Engineer: The target is a DUF1844 domain-containing protein from an Acidobacteriota bacterium, possibly just one domain of it, and the starting design is a minibinder of 87 residues.

Target sequence: MDTQDQNGISFASFVLSLATTTAVHFGDIPDPNTGKRGEPDLAAAGHIIELIAMLQEKTRGNLSSPEEKLLDDLLYELRLRFVQAQQGDRRIVEP

Starting binder: MSKKEKLKEFVENIREAPPTILVMAAPPVDRKEFFKNNGMDEEEFKDDPAYKELKKYIEMGREAFKEFLRRRGYSEKDVEELAKAVQ

Modelled complex:
């Protein structure tokens, strides 16, 4: 199960791709489809964070120690960014 | 918009991205998906100034990801192995 090159995709690269997609939904980096940063979509960002958390649970006991730690560290940072985005989304109504 | 102009705009939008820890810890660019989505052959742009700037940002992101891992106590072996995910 832990043979690295069976599918050509590492676990780390998969998790990072999910984190990158989350960052696109935060509006932090450009969307590779449009080349532009979009407006924040916190519902979409939150759903991907939930997918990463489900991935963590479904893989429990089947990851190397650094892979388990990476999931923990990335989830913490994504959740922190999500909270920050909610606070910045307290909307100041413009005239 | 020409393919060169699309690449330049993509890189400009990366340059303007906020320097948050999340952006630094994850690949700042999914360049393969960008080139695929726009029908562009990456090899044809290797000498383009915008492409060179893009490669610099990817390398900076990889080094930032390594630093993110080091600060959290990963071994240098694990740092190097995990950082291979940043391309």
């Amino acid at each position: 199960m832990d043979t690295q090159d069976q599918n050509g995709i590492s676990f780390a690269s998969f998790v990072l791709s999910l984190a990158t997609t989350t960052a696109v939904h935060f509006g932090d980096i450009p969307d590779p489809n449009t080349g532009k940063r979009g407006e924040p979509d916190l519902a979409a960002a939150g759903h991907i964070i939930e997918l990463i958390a489900m991935l963590q649970e479904k893989t429990r006991g089947n990851l190397s120690s650094p892979e388990e730690k990476l999931l923990d560290d990335l989830l913490y940072e994504l959740r922190l960014r999500f909270v920050q985005a909610q606070q910045g989304d307290r909307r100041i109504v413009e005239p | 918009m020409s393919k060169k102009e699309k690449l330049k705009e993509f890189v400009e939008n990366i340059r303007e991205a906020p320097p948050t820890i999340l952006v630094m810890a994850a690949p700042p660019v999914d360049r393969k998906e960008f080139f695929k989505n726009n029908g562009m052959d990456e090899e044809e742009f290797k000498d383009d100034p915008a492409y060179k700037e893009l490669k610099k940002y990817i390398e900076m992101g990889r080094e930032a990801f390594k630093e993110f891992l080091r600060r959290r106590g990963y071994s240098e072996k694990d740092v190097e192995e995990l950082a291979k995910a940043v391309q």

Where does the binder sit?

Analyst: It covers a helical face of the target, including Ala12, Leu16, Leu70, Asp73 and Glu77, and a neighboring loop that holds Pro30 and Pro32. All the structures and outcomes here come from computation, and none has been checked by experiment.

Engineer: With the starting binder as the reference, what do Glu16Asp in helix 1 and Phe34Gly in helix 2 do?

Analyst: Predicted binding is weaker. Binder position 16 only grazes target Arg37 with either acid. Glycine gives up Phe34's contact with target Pro32, and the salt bridge from binder Glu9 to target Lys36 also goes. Aromatic rings stack well on proline, so the missing ring is a plausible cause.

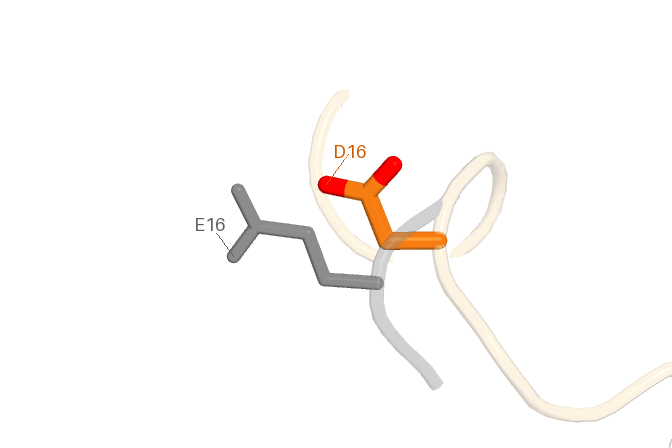
Glu16Asp, with the old side chain gray and the new one orange; target residues, blue in these close-ups, are too distant to appear here. Each close-up shows one of several predicted models, with close polar atoms joined by dashes; the text counts only contacts that most of the models share.

Engineer: What about Phe10Met in helix 1 with Phe34Ala?

Analyst: Predicted affinity falls, and the pose shifts. Binder Phe10 rests on target Pro30 and Gly35, and Phe34 on target Pro32, but neither replacement keeps a lasting contact. Removing both rings probably loosens the hold on that loop.

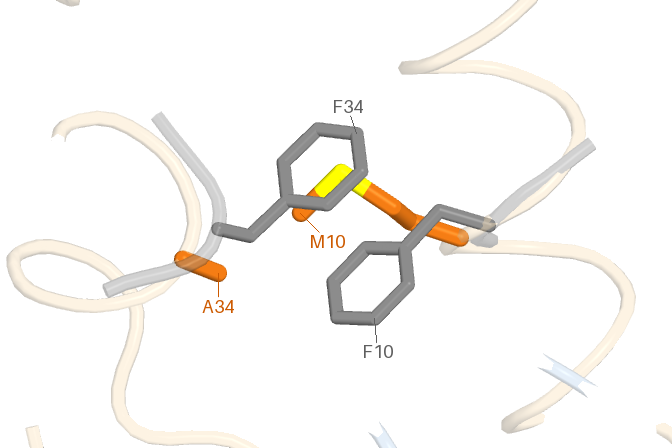
Phe10Met and Phe34Ala, with the old binder laid onto the new pose and no target residue near enough to draw.

Engineer: And Asp30Ala with Glu33Met, both in helix 2?

Analyst: The modelled interface improves, so this design becomes the reference. Binder Met33 keeps the glutamate's contact with target Pro32 and adds Ser17, while Ala30 lies lightly against target Thr20, Ile29 and Pro32. Binder Ala26 also gains target Ile29. This largely nonpolar patch may prefer uncharged neighbors to two acids that are costly to strip of water, though neither mutation can take the credit alone.

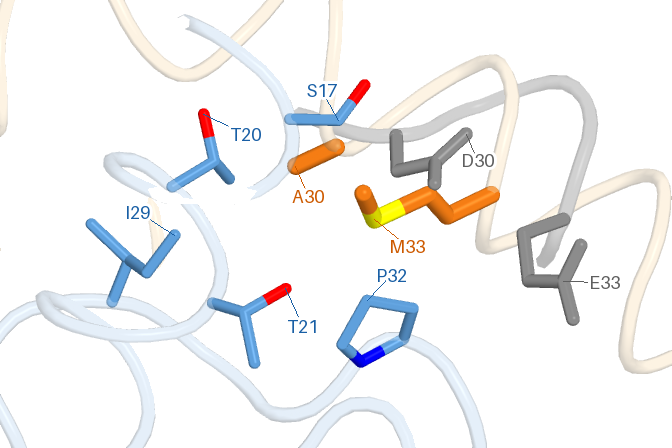
Glu33Met and Asp30Ala beside target Ser17, Thr20, Thr21, Ile29 and Pro32.

Engineer: How does Arg72Lys in helix 3 fare alongside Val86Ile in helix 4?

Analyst: Predicted binding is much weaker. Binder Lys72 keeps the backbone hydrogen bond to target Lys69 and the contact with Asp73, but loses arginine's salt bridge to Glu77. Binder Ile86 meets target Leu16 more fully than valine does. Leaving that glutamate without a partner may be the cost.

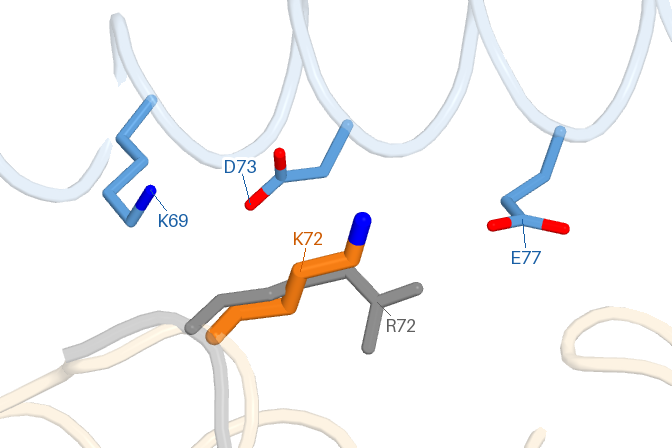
Arg72Lys with target Lys69, Asp73 and Glu77.

Engineer: What happens with Phe10Leu plus Leu69His in helix 3?

Analyst: The modelled interface deteriorates sharply. Binder Leu10 still reaches target Pro30 and Gly35, and His69, like the leucine, only brushes target Leu70, now with Asp73 too. Binder Val23 loses target Asp28, among other rearrangements, but the contacts don't explain so large a drop.

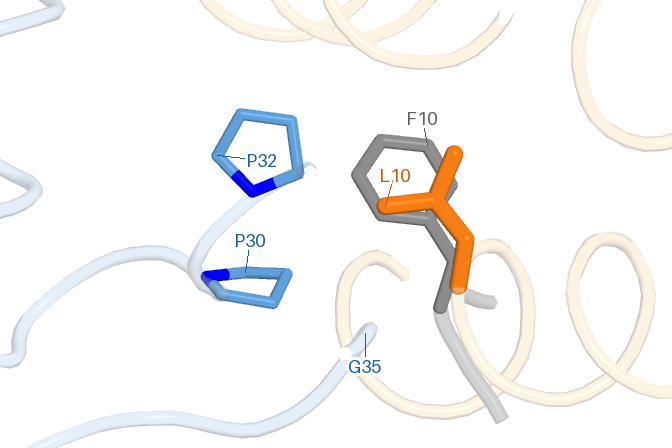
Phe10Leu near target Pro30, Pro32 and Gly35.

Engineer: Take Glu9Trp in helix 1 and Ile21Arg in helix 2.

Analyst: Predicted affinity falls. Binder Trp9 lies against target Lys36 as the glutamate does, but without a complementary charge. Binder Arg21, like isoleucine, hardly reaches target Glu77, while binder Arg72 moves its salt bridge from Glu77 to Asp73. Again, the target's glutamate may be left wanting a partner.

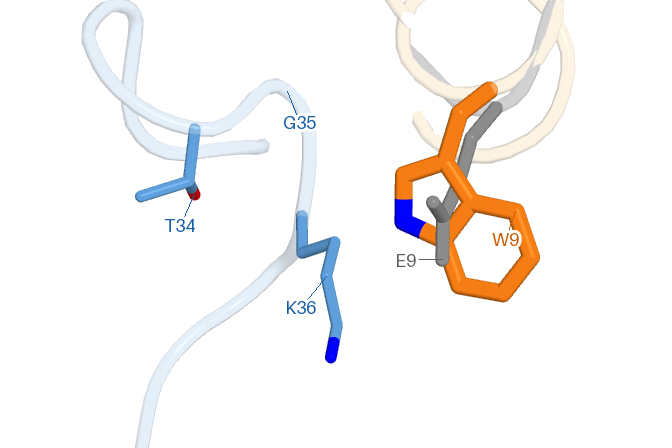
Glu9Trp next to target Thr34, Gly35 and Lys36.

Engineer: What comes of Ala17Ile, in the binder's first loop, with Phe65Leu in helix 3?

Analyst: Predicted binding weakens greatly. Where alanine skims target Asp28 and Arg37, Ile17 settles against Ile29 and Pro30. Binder Phe65 covers target Leu16 and Leu70, whereas Leu65 only grazes Leu16. Leucine may be too small to span that hydrophobic pair, though the added bulk at binder position 17 could also hurt.

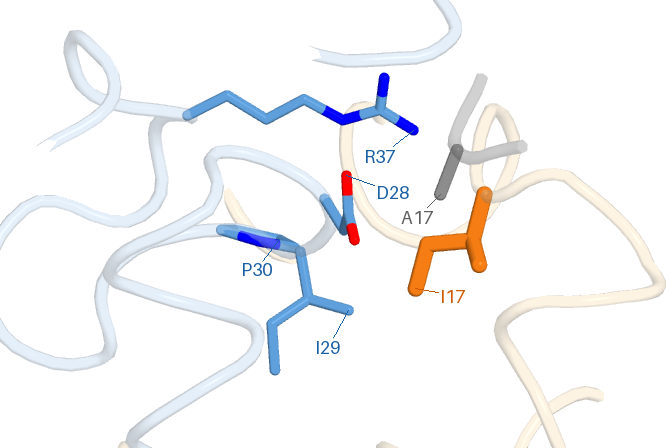
Ala17Ile among target Asp28, Ile29, Pro30 and Arg37.

Engineer: And Leu69Ala with Tyr74Leu, in the loop after helix 3?

Analyst: There is a large fall in predicted affinity. Binder Ala69 loses a light touch on target Leu70. Binder Tyr74 hydrogen-bonds to target Asp73 and the backbone of Lys69 and Leu70, while Leu74 merely leans on Pro66 and Lys69. Leucine has no polar group on its side chain, so those lost bonds are the likelier explanation.

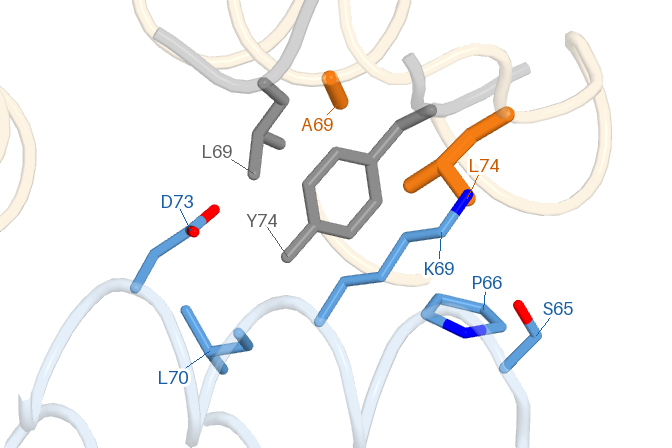
Tyr74Leu and Leu69Ala with target Ser65, Pro66, Lys69, Leu70 and Asp73.

Engineer: How about Gly39Asn, in the loop after helix 2, and Ala85Ile in helix 4?

Analyst: The modelled interface deteriorates. Binder position 39 has no lasting contact either way. Binder Ile85 keeps alanine's contacts with target Ala12 and Ser13 and extends to Leu16, which binder Phe65 then loses. The larger side chain may be displacing a better partner.

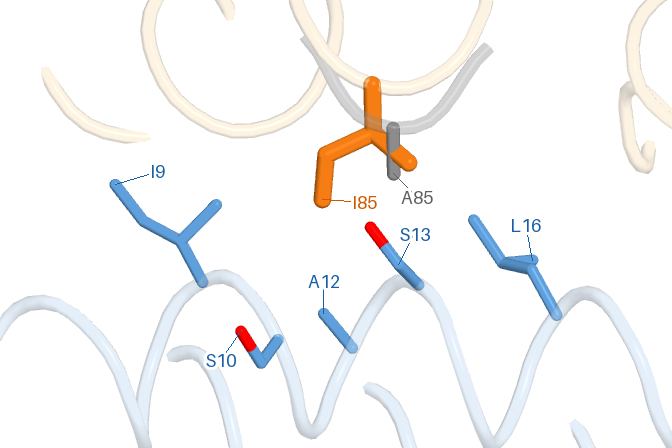
Ala85Ile facing target Ile9, Ser10, Ala12, Ser13 and Leu16.

Engineer: What do Ala17Val and Leu82Gln, the latter in helix 4, give?

Analyst: Much weaker predicted binding. Binder Val17 gains target Ile29, but binder Pro18 loses target Asp28, and binder Leu22 loses target Leu78, as it also does in the Ile17 design. Binder Gln82 stays at the edge of target Ala12, Pro66 and Leu70, as leucine does. A branched residue may disturb the binder's loop, or a polar amide may suit those nonpolar neighbors poorly.

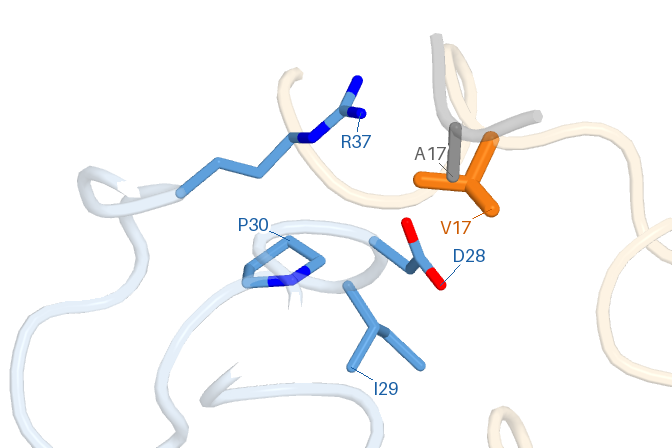
Ala17Val with target Asp28, Ile29, Pro30 and Arg37.

Engineer: Suppose Tyr74Leu comes with Ala85Val.

Analyst: Predicted affinity drops steeply. Binder Leu74 again trades tyrosine's hydrogen bonds for simple contact with target Pro66 and Lys69. Binder Val85 adds target Leu16 to Ala12 and Ser13, and binder Phe65 again loses Leu16. Both patterns recur with different companion mutations, which strengthens the suspicion about each.

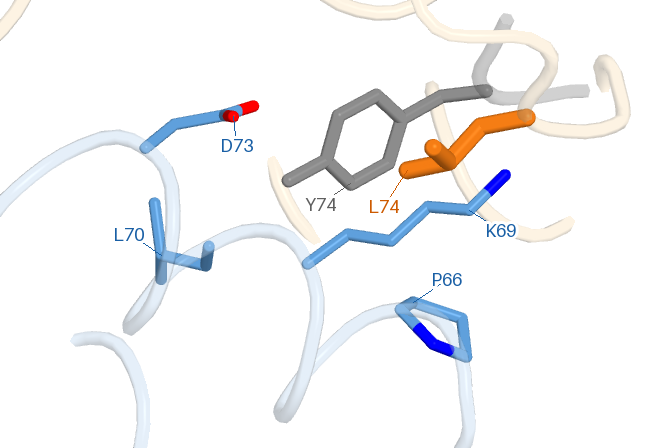
Tyr74Leu against target Pro66, Lys69, Leu70 and Asp73.

Engineer: What about Ile21Arg together with Arg72Tyr?

Analyst: Predicted binding is stronger, and this design takes over as the reference. Binder Arg21 now forms a salt bridge with target Glu77, which isoleucine scarcely reaches. Binder Tyr72 retains the backbone bond to target Lys69 and the contact with Asp73, and replaces the old salt bridge with packing and a hydrogen bond to Glu77. Arg21 makes no such bridge in the earlier design that keeps Arg72, so removing a competing positive charge may help it engage.

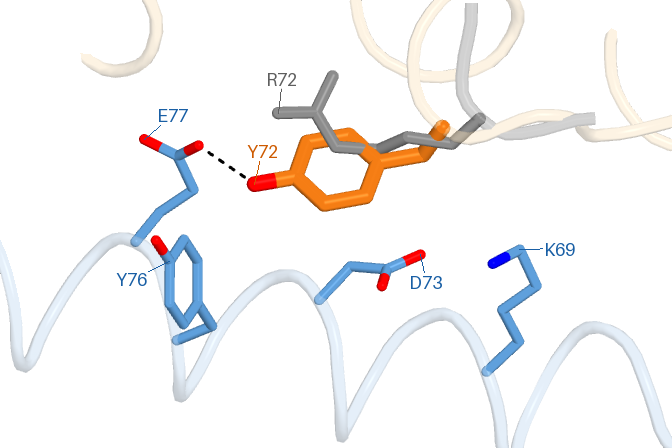
Arg72Tyr with target Lys69, Asp73, Tyr76 and Glu77.

Engineer: How do Phe65Lys and Asp78Phe, the latter in helix 4, turn out?

Analyst: The modelled interface deteriorates badly, and the binder can't be placed reliably, so its new contacts are unknown. In the reference, binder Phe65 covers target Leu16 and Leu70, and binder Asp78 touches target Pro66. A charge against two leucines would be unfavorable, although the added ring could contribute.

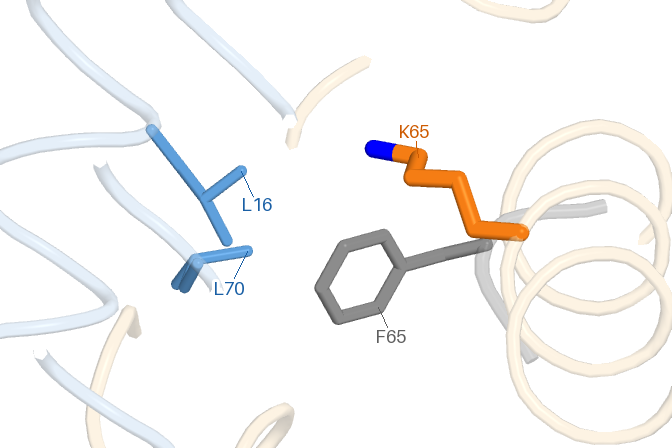
Phe65Lys laid onto the earlier design's pose, beside target Leu16 and Leu70.

Engineer: And Tyr74Trp with Leu82Ala?

Analyst: Predicted affinity is far lower. Binder Trp74 lies on target Ala12, Pro66 and Glu67, abandoning tyrosine's bonds to Lys69, Leu70 and Asp73. Binder Ala82 exchanges leucine's light contacts for a faint one with target Ile9. An aromatic ring alone seems insufficient to replace tyrosine.

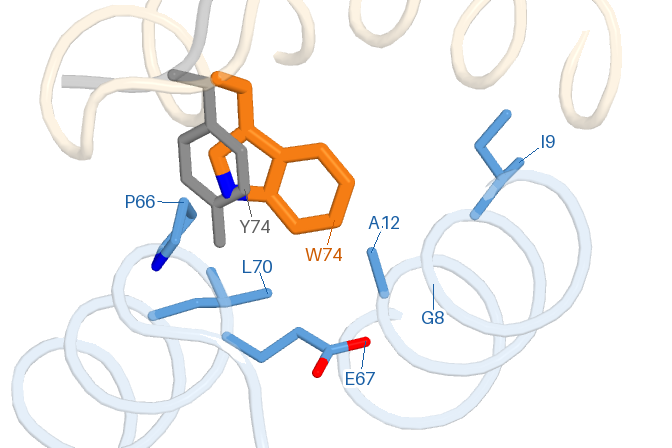
Tyr74Trp, with the old binder laid onto the new pose, near target Gly8, Ile9, Ala12, Pro66, Glu67 and Leu70.

Engineer: What follows from Ala30Val and Asn38His in helix 2?

Analyst: Predicted binding is far weaker, with no dependable placement of the binder. In the reference, binder Ala30 sits just off target Thr20, Ile29 and Pro32, and binder Asn38 hydrogen-bonds to the backbone of that proline. Valine might crowd the space, or histidine might miss the bond, but neither idea can be checked here.

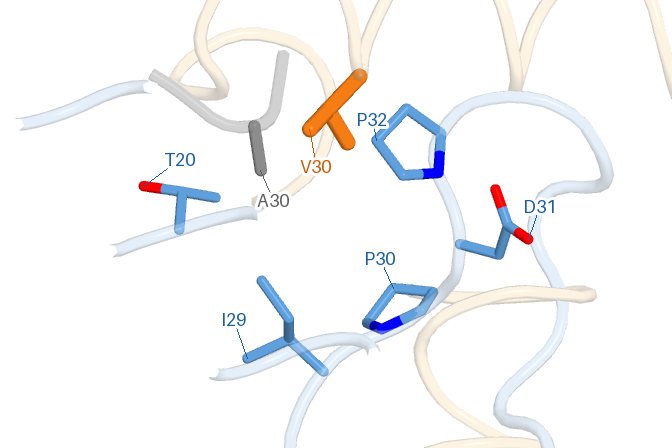
Ala30Val laid onto the earlier design's pose, near target Thr20, Ile29, Pro30, Asp31 and Pro32.

Engineer: Consider Phe34Lys with Tyr74Trp.

Analyst: Predicted affinity falls heavily, and the binder's position is uncertain. The mutations remove binder Phe34's ring from target Pro32 and binder Tyr74's hydroxyl from the region around target Asp73. Disturbing both parts of the site at once may leave too little to hold the pose.

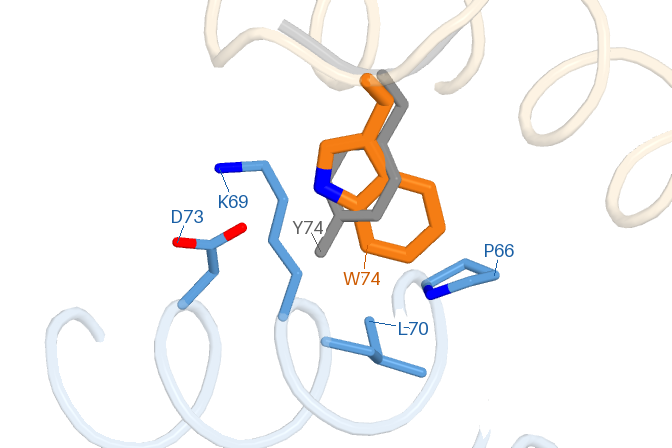
Tyr74Trp laid onto the earlier design's pose, with target Pro66, Lys69, Leu70 and Asp73.

Engineer: What do Val23Gly in helix 2 and Tyr72Lys do?

Analyst: The modelled interface improves, making this the reference. Binder Gly23 only skims target Asp28 and Ile29, which valine presses against, but binder Thr20 gains a hydrogen bond to Asp28, Ile14 gains Ile29, and Pro18 gains target Arg37. Removing the side chain may let that loop settle differently. Binder Lys72 keeps target Lys69 and Asp73 but gives up Glu77. Unlike the earlier Lys72 design, this one has Arg21 pairing with that glutamate, which may make the loss tolerable. The two mutations' shares can't be separated.

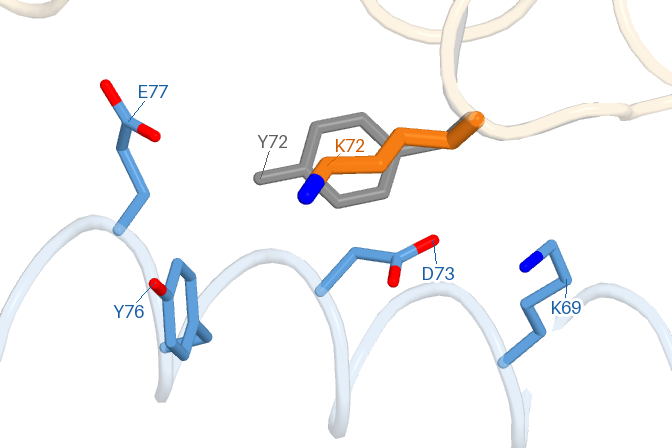
Tyr72Lys with target Lys69, Asp73, Tyr76 and Glu77.

Engineer: Which design is best overall?

Analyst: That last one, which carries Ile21Arg, Val23Gly, Asp30Ala, Glu33Met and Arg72Lys relative to the start. Its predicted binding is far stronger than the starting binder's, and its interface is modelled with confidence.

Final binder: MSKKEKLKEFVENIREAPPTRLGMAAPPVARKMFFKNNGMDEEEFKDDPAYKELKKYIEMGREAFKEFLRRKGYSEKDVEELAKAVQ

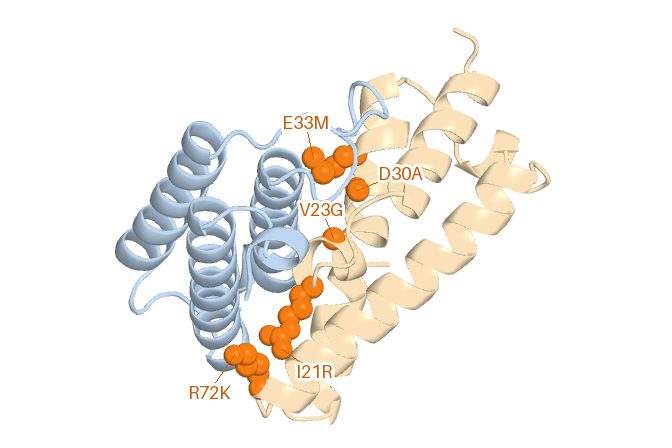
The final complex, with the target pale blue, the binder pale orange and the side chains that differ from the start as orange spheres.

Engineer: So what does this target want from a binder?

Analyst: Every mutation comes paired, so single positions are inferences. On the target's helices, the predictions favor binder Phe65 across Leu16 and Leu70, binder Tyr74 bonding to Asp73 and the nearby backbone, and a partner for Glu77, here binder Arg21. With that partner present, binder position 72 accepts tyrosine or lysine.

Along the target's loop, they favor aromatic rings at binder positions 10 and 34 against the prolines, with a small Ala30 and a nonpolar Met33 in place of acids. Binder Gly23 goes with new contacts to that loop, and Asn38 supplies a hydrogen bond to its backbone.

They disfavor replacing the binder's Tyr74, shrinking or charging its Phe65, and putting branched side chains at its positions 17, 30 or 85, where added bulk accompanies weaker predicted binding even when it makes new contacts.